# Redesigning a minibinder for a Pseudoduganella PEP-CTERM protein

The target is a PEP-CTERM protein-sorting domain-containing protein from Pseudoduganella, or possibly one domain of it: MVKKLIGVAALSACSLASAATERLNFLYKGFYLEHLHEYKPDALRWLQVDAEDLNKDGSYTLDELASFQFHGIYQNAGLGQLGCFYGPDSHSCLSSFSYTPGSAPVFAASSGWHIDSGYHDWTVESGVRYTDISVSWFSSRHWVYQWTDQTQLIVGAIPEPSTYAMLSAGLAGMLAFARRRRA

The starting design is a 72-residue helical minibinder: MSFVDRITDEDLAEILAEAERDPGSREGKFYKMLYLLKKGKLTEQQGRQLIQDEEDYLAFEAFAERFLAERR

The site spans strands and loops rich in aromatic side chains. The binder's second helix lies against the target's Trp137 and Phe138, while its third meets Trp113, Trp122 and Asn76. Throughout, residues numbered above 72 belong to the target, and the rest to the binder.

Structures and outcomes are computed, not measured: each verdict reflects how a prediction model rates the interface. Every round modifies the incumbent, the best design so far, and is compared with it.

## Round 1: M33W, L50W, E55A

Met33 in helix 2 touches the target's Trp137 and Phe138. Leu50 in helix 3 nestles against Trp113, Ser136 and Trp137, and Glu55 in helix 4 grazes Met166.

Predicted binding is greatly reduced, with no reliable bound arrangement, so the starting design stays. The new tryptophans may be too large for a surface already crowded with rings.

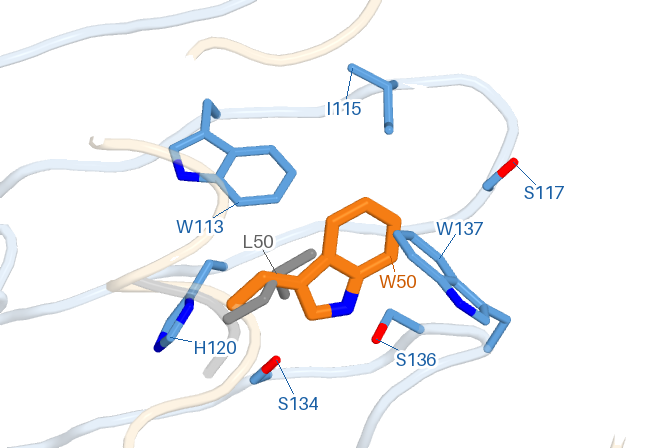
L50W overlaid on the earlier pose, with the old side chain gray, the new one orange and target residues, including Trp113 and Trp137, blue. These views use one predicted model apiece and draw its polar contacts as dashes; the description keeps to bonds found in a majority of the models.

## Round 2: Q52K, E54D

Gln52, in the loop after helix 3, rests against the target's Arg141. Glu54 in helix 4 leans on Tyr74.

The pair sharply reduces predicted binding and is dropped. With no trustworthy pose, there are no new contacts to explain why.

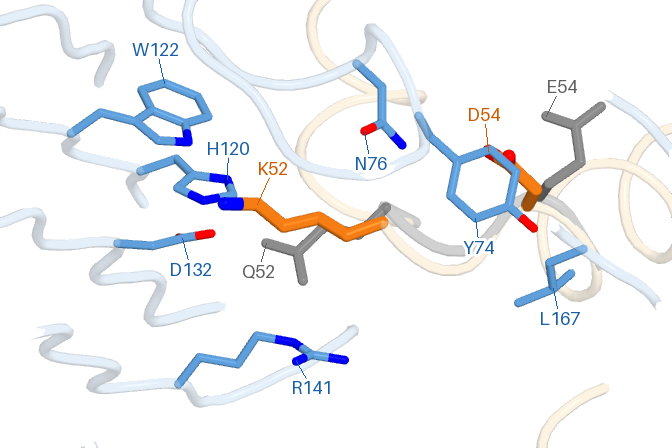
Q52K and E54D on the earlier pose, with target Tyr74 and Arg141.

## Round 3: Q52K, E54K

Gln52, beside the target's Arg141, again becomes lysine, while Glu54, beside Tyr74, reverses its charge.

Predicted binding is improved, making this the incumbent. The pose shifts: Lys52 only brushes Arg141 and Trp143, Lys54 has no lasting partner, and Lys29 loses its hydrogen bond to the Phe138 backbone. Comparison with round 2 shows that lysine is favored over aspartate at position 54, though the contacts do not explain the preference.

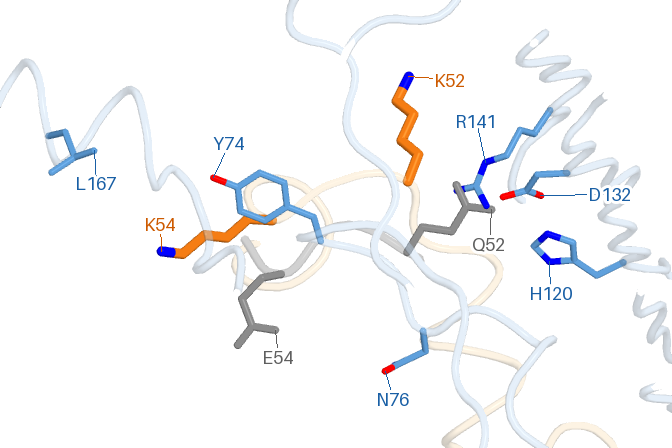
Q52K and E54K, with target Tyr74, Asn76 and Arg141.

## Round 4: K39E, Q49D, F67R

Gln49 in helix 3 hydrogen-bonds to the target's Trp113, touches Asn76 and Trp122, and makes backbone hydrogen bonds with His120 and Arg141. Lys39 in helix 2 and Phe67 in helix 4 lack persistent target contacts.

Predicted binding is reduced, and the incumbent stands. In a shifted pose, Asp49 keeps only Trp113 and Trp122, and Leu50 loses a backbone hydrogen bond with Ser139. These losses may outweigh the gains, which include a salt bridge from Lys52 to Asp132 and contact between Arg67 and Phe177.

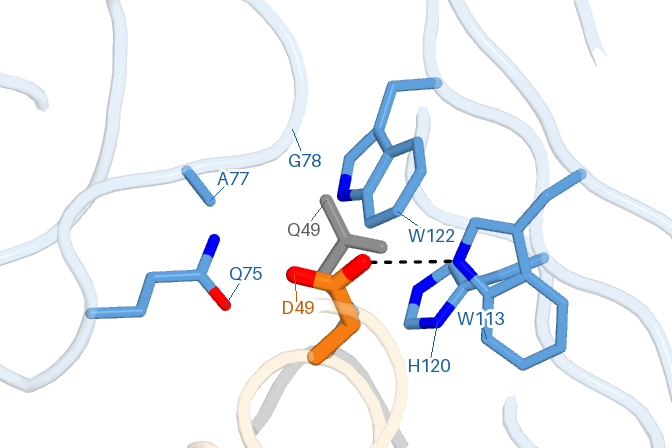
Q49D near target Trp113, His120 and Trp122, with the old binder overlaid on the new pose.

## Round 5: L36D, L42I, I51L, K52R

Leu36 in helix 2 sits against the target's Trp137. In the binder's loops, Leu42 meets Trp113, Ile51 meets Phe138, and Lys52 skims Arg141 and Trp143.

The result is a large reduction in predicted binding, with no convincing placement, and the set is discarded. Putting charged aspartate against a tryptophan ring is a plausible cause, but it is not tested alone.

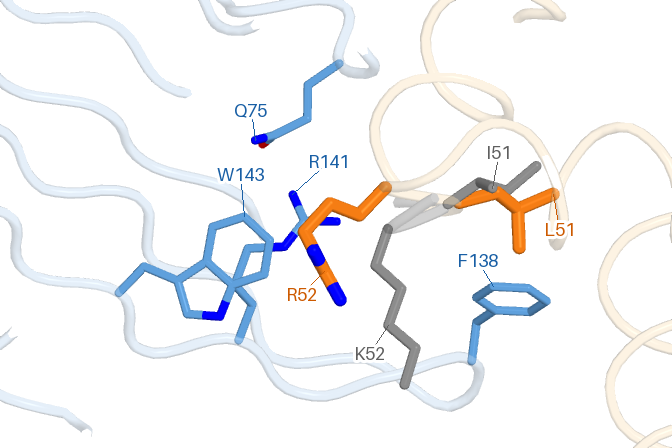
K52R and I51L on the earlier pose, with target Phe138, Arg141 and Trp143.

## Round 6: S25D, K29F

Ser25 is a loop residue with no regular target partner. Lys29 in helix 2 lies along the target's Trp137 and Phe138 and makes a backbone hydrogen bond with Trp137.

Predicted binding is strongly reduced and the pose becomes uncertain, so neither replacement stays. A rigid phenyl ring may fit poorly where lysine's flexible chain follows the aromatic surface.

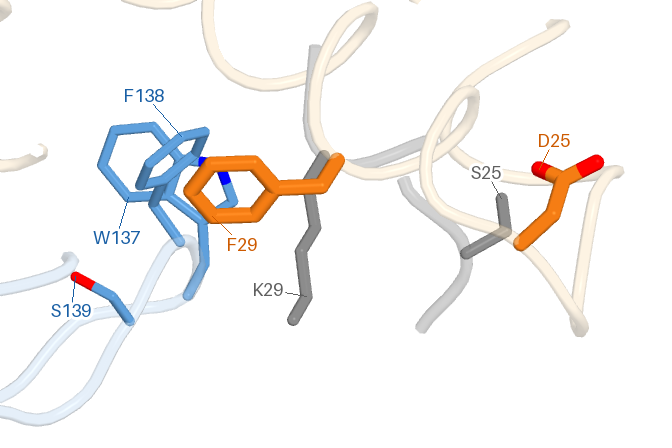
K29F and S25D on the earlier pose, beside target Trp137, Phe138 and Ser139.

## Round 7: Q49D, L58A, F67R

Gln49, whose partners include the target's Trp113, His120 and Trp122, changes alongside Leu58 and Phe67, helix 4 residues without stable target contacts.

This combination greatly reduces predicted binding, gives no dependable pose and is set aside. It shares Q49D and F67R with round 4, but neither round separates their effects.

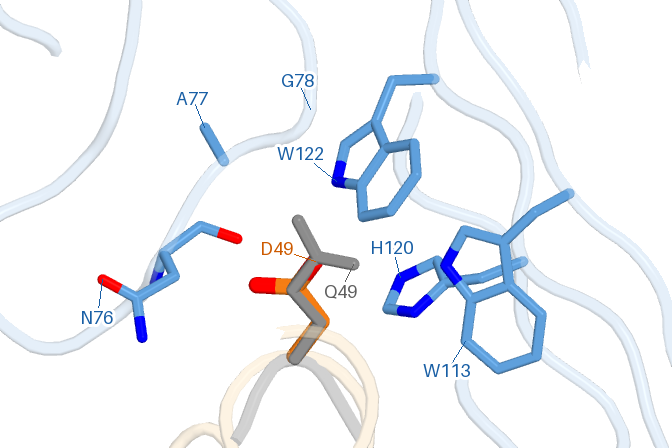
Q49D on the earlier pose, among target Trp113, His120 and Trp122.

## Round 8: Q45A, Q49D, I51A, L58A

Gln49, hydrogen-bonded to the target's Trp113, becomes aspartate in different company. Alanines replace Ile51, which touches Phe138, and Gln45 (helix 3) and Leu58, which have no consistent target partners.

Predicted binding is improved, and all four replacements carry forward. Asp49 hydrogen-bonds to Trp113 and His120 and touches Trp122, while Ala51 still reaches Phe138. As the pose shifts, Lys29 regains its bond to the Phe138 backbone, Gln46 meets Ile115, and Leu42 trades Trp113 for Trp137.

A carboxylate suits the ring NH groups of tryptophan and histidine. Yet Q49D also appears in two rejected variants, both carrying F67R, so any benefit seems to depend on context.

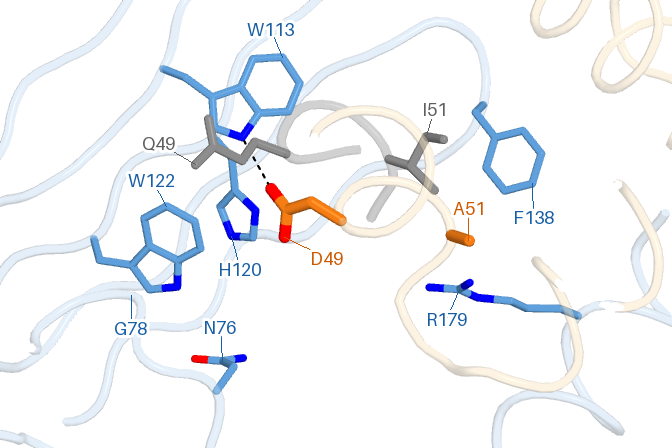
Q49D and I51A, with target Trp113, His120, Trp122 and Phe138.

## Round 9: R26K, K29Q, L36Y, K52Q

In helix 2, Arg26 has no sustained target contact, Lys29 touches and hydrogen-bonds with the target's Trp137 and Phe138, and Leu36 abuts Trp137. Lys52 sits near the similarly charged Arg141.

Predicted binding is heavily reduced, leaving no credible pose, and the incumbent remains. Changing both Lys29 and Leu36 may spoil the fit around Trp137.

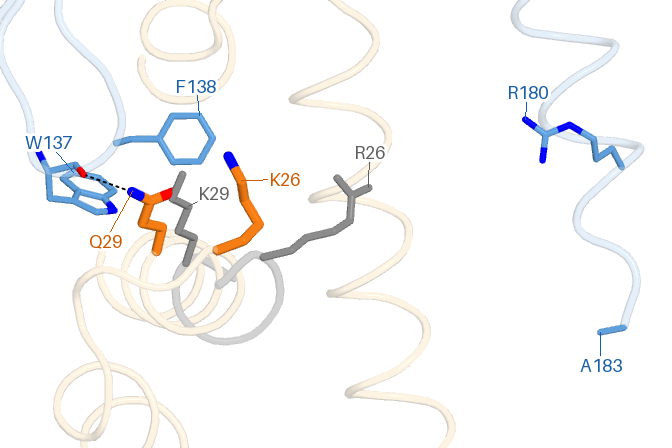
K29Q and R26K, with target Trp137 and Phe138.

## Round 10: K32L, E55K

Lys32 in helix 2 lies against the target's Trp137, while Glu55 now makes no regular contact.

Together they markedly reduce predicted binding, and both are dropped. The binder cannot be placed reliably. Leucine may forfeit lysine's reach and its attraction to an aromatic face, although the charge reversal at position 55 could also matter.

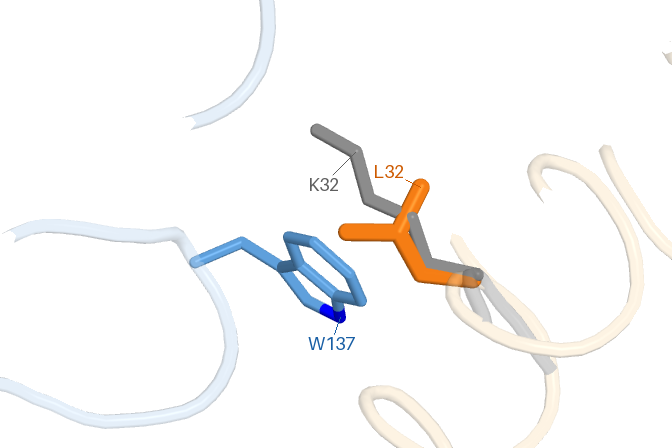
K32L on the earlier pose, next to target Trp137.

## Round 11: A51F, K52Q, D56E

Ala51 touches the target's Phe138, Lys52 remains near positive Arg141, and Asp56 in helix 4 has no lasting target partner.

With predicted binding improved, this variant becomes the incumbent. Phe51 rests on Phe138 and makes a backbone hydrogen bond with Arg141, Gln52 meets Trp143, and Glu56 stays unengaged. The pose moves, bringing Leu16 and Ala19 of helix 1 onto Trp137. Lys32 now hydrogen-bonds to that tryptophan's backbone, while Lys29 keeps only its packing against Phe138.

Added aromatic contact and relief of charge repulsion may both help. Neither is isolated, and K52Q was not enough in round 9.

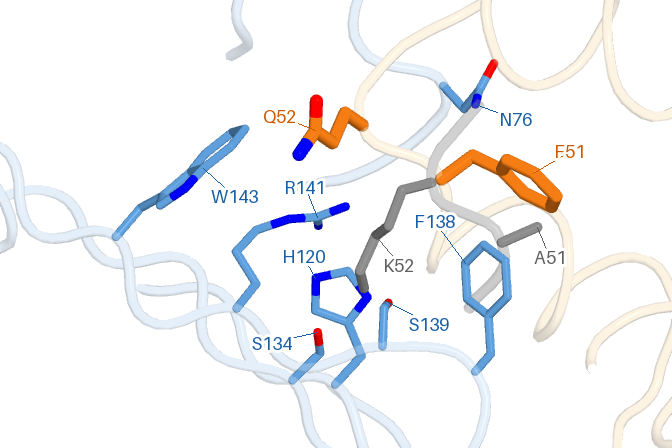
K52Q and A51F, with target Phe138, Arg141 and Trp143.

## Round 12: M33E, R48M, L50Y, F51M

Met33, Leu50 and Phe51 gather around the target's Phe138, and the latter two make backbone hydrogen bonds with Arg141. Leu50 also touches Trp113 and His120, while Arg48 in helix 3 engages Asn76.

Predicted binding is severely reduced, no clear pose emerges, and the set is rejected. A charge at position 33 and a bulkier residue at 50 could each disrupt this nonpolar cluster.

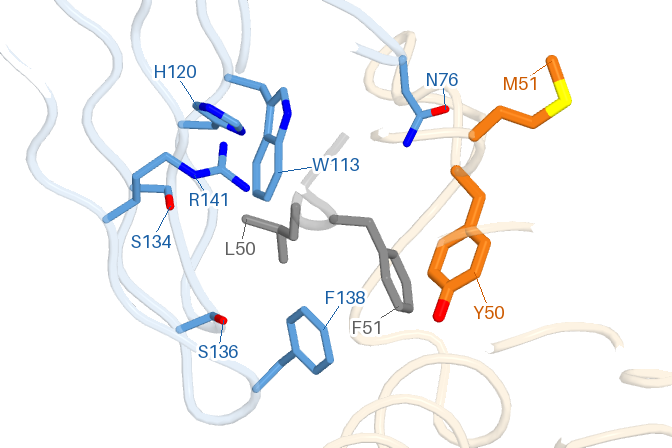
L50Y and F51M on the earlier pose, with target Trp113, Phe138 and Arg141.

## Round 13: K29F, K32H, M33L, Q46S

Lys29, Lys32 and Met33 all contact the target's Phe138. Lys32 also lies on Trp137 and bonds to its backbone, and Gln46 touches Trp113.

The incumbent stays, as predicted binding is greatly reduced and the placement is doubtful. Histidine may be too short to preserve Lys32's hydrogen bond, though any of these replacements could contribute.

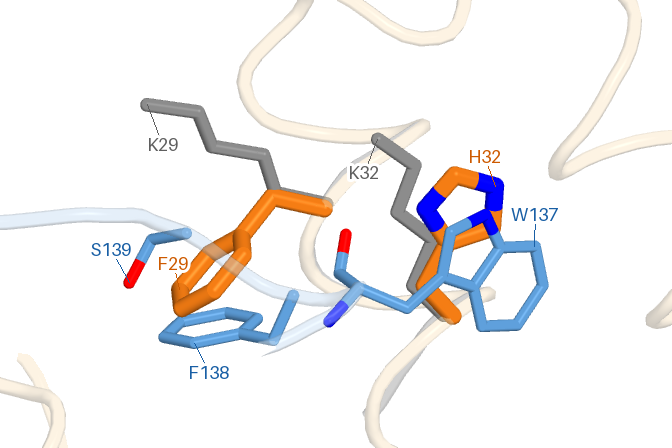
K32H and K29F on the earlier pose, beside target Trp137 and Phe138.

## Round 14: L50V, Y57V

Leu50 sits among the target's Trp113, His120 and Phe138. Tyr57 in helix 4 just grazes Asn76.

The two valines sharply reduce predicted binding and are not kept. No reliable pose results, but valine may fall short of the rings that leucine reaches. Losing Tyr57 might also affect the binder's own fold.

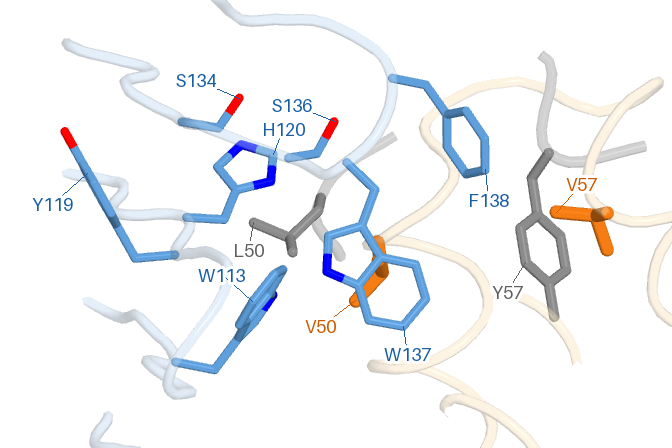
L50V and Y57V, with target Trp113, His120 and Phe138.

## Round 15: Q46E, L50F

Gln46 and Leu50, a helical turn apart, both touch the target's Trp113, with Leu50 extending to His120 and Phe138.

Predicted binding is reduced by a wide margin, without a convincing pose, so the incumbent holds. Every variant replacing Leu50 has fared badly, suggesting a need for leucine's shape, although each carries other changes.

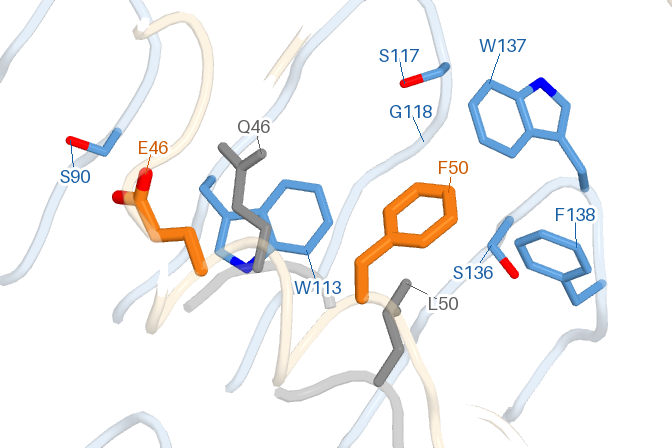
L50F and Q46E, with target Trp113, Trp137 and Phe138.

## Round 16: E18A, M33L, E56D

Met33 touches the target's Phe138. Neither Glu18 in helix 1 nor Glu56 consistently reaches the target.

A large reduction in predicted binding follows, the pose is unresolved, and the variant is dropped. As the only direct contact changed, Met33 is the natural suspect: its flexible, unbranched chain may fit where the alternatives do not. Indirect effects of the other replacements remain possible.

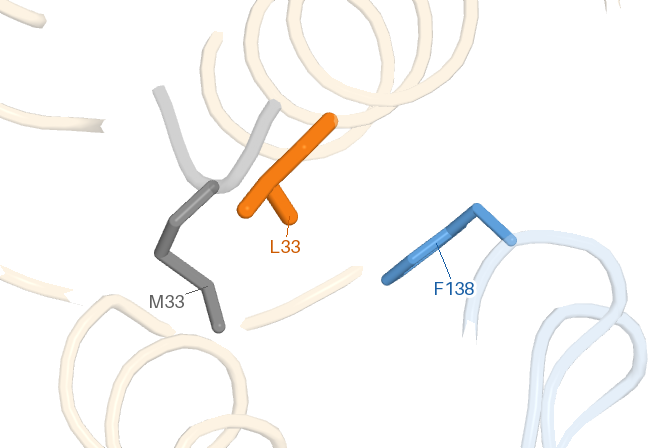
M33L beside target Phe138.

## What this target wants from a binder

The best design comes from round 11: MSFVDRITDEDLAEILAEAERDPGSREGKFYKMLYLLKKGKLTEAQGRDLFQDKEEYAAFEAFAERFLAERR

It carries Q45A, Q49D, I51F, E54K, D56E and L58A, with position 52 back at glutamine. Predicted binding is greatly improved over the start, and the interface is modelled with confidence.

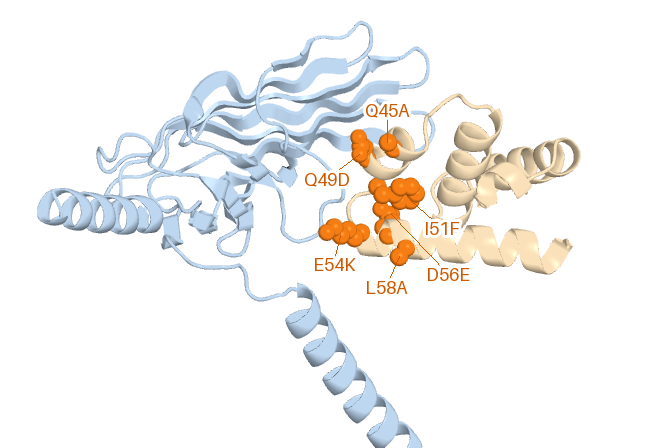
The final complex, with the target pale blue, the binder pale orange and side chains that differ from the start as orange spheres.

The predictions favor a close, largely nonpolar wrapping of the target's Trp137 and Phe138. The binder's Leu16, Ala19, Tyr35 and Leu36 surround the tryptophan, while flexible Lys29 and Met33 and aromatic Phe51 meet the phenylalanine. Lys32 spans both rings and hydrogen-bonds to the target's backbone.

Around the target's Trp113 and His120, they favor leucine at position 50 and a hydrogen-bond acceptor at 49, supported by Leu42 and Gln46. Aspartate serves at 49 only in some combinations. Further along, the best model has neutral Gln52 against Trp143, while Arg48, Asp53 and Lys54 hold the loop from Tyr74 to Asn76 through packing and backbone hydrogen bonds.

The predictions argue most directly against aspartate in place of Lys54. More tentatively, because the replacements come in groups, they disfavor resizing Leu50, putting acids at positions 33 or 36, and otherwise replacing Lys29, Lys32, Met33 or Leu36. Despite the target's aromatic surface, new rings at 29, 33, 36 and 50 appear only in rejected variants, and position 51 is the one place where an added ring accompanies improved predicted binding.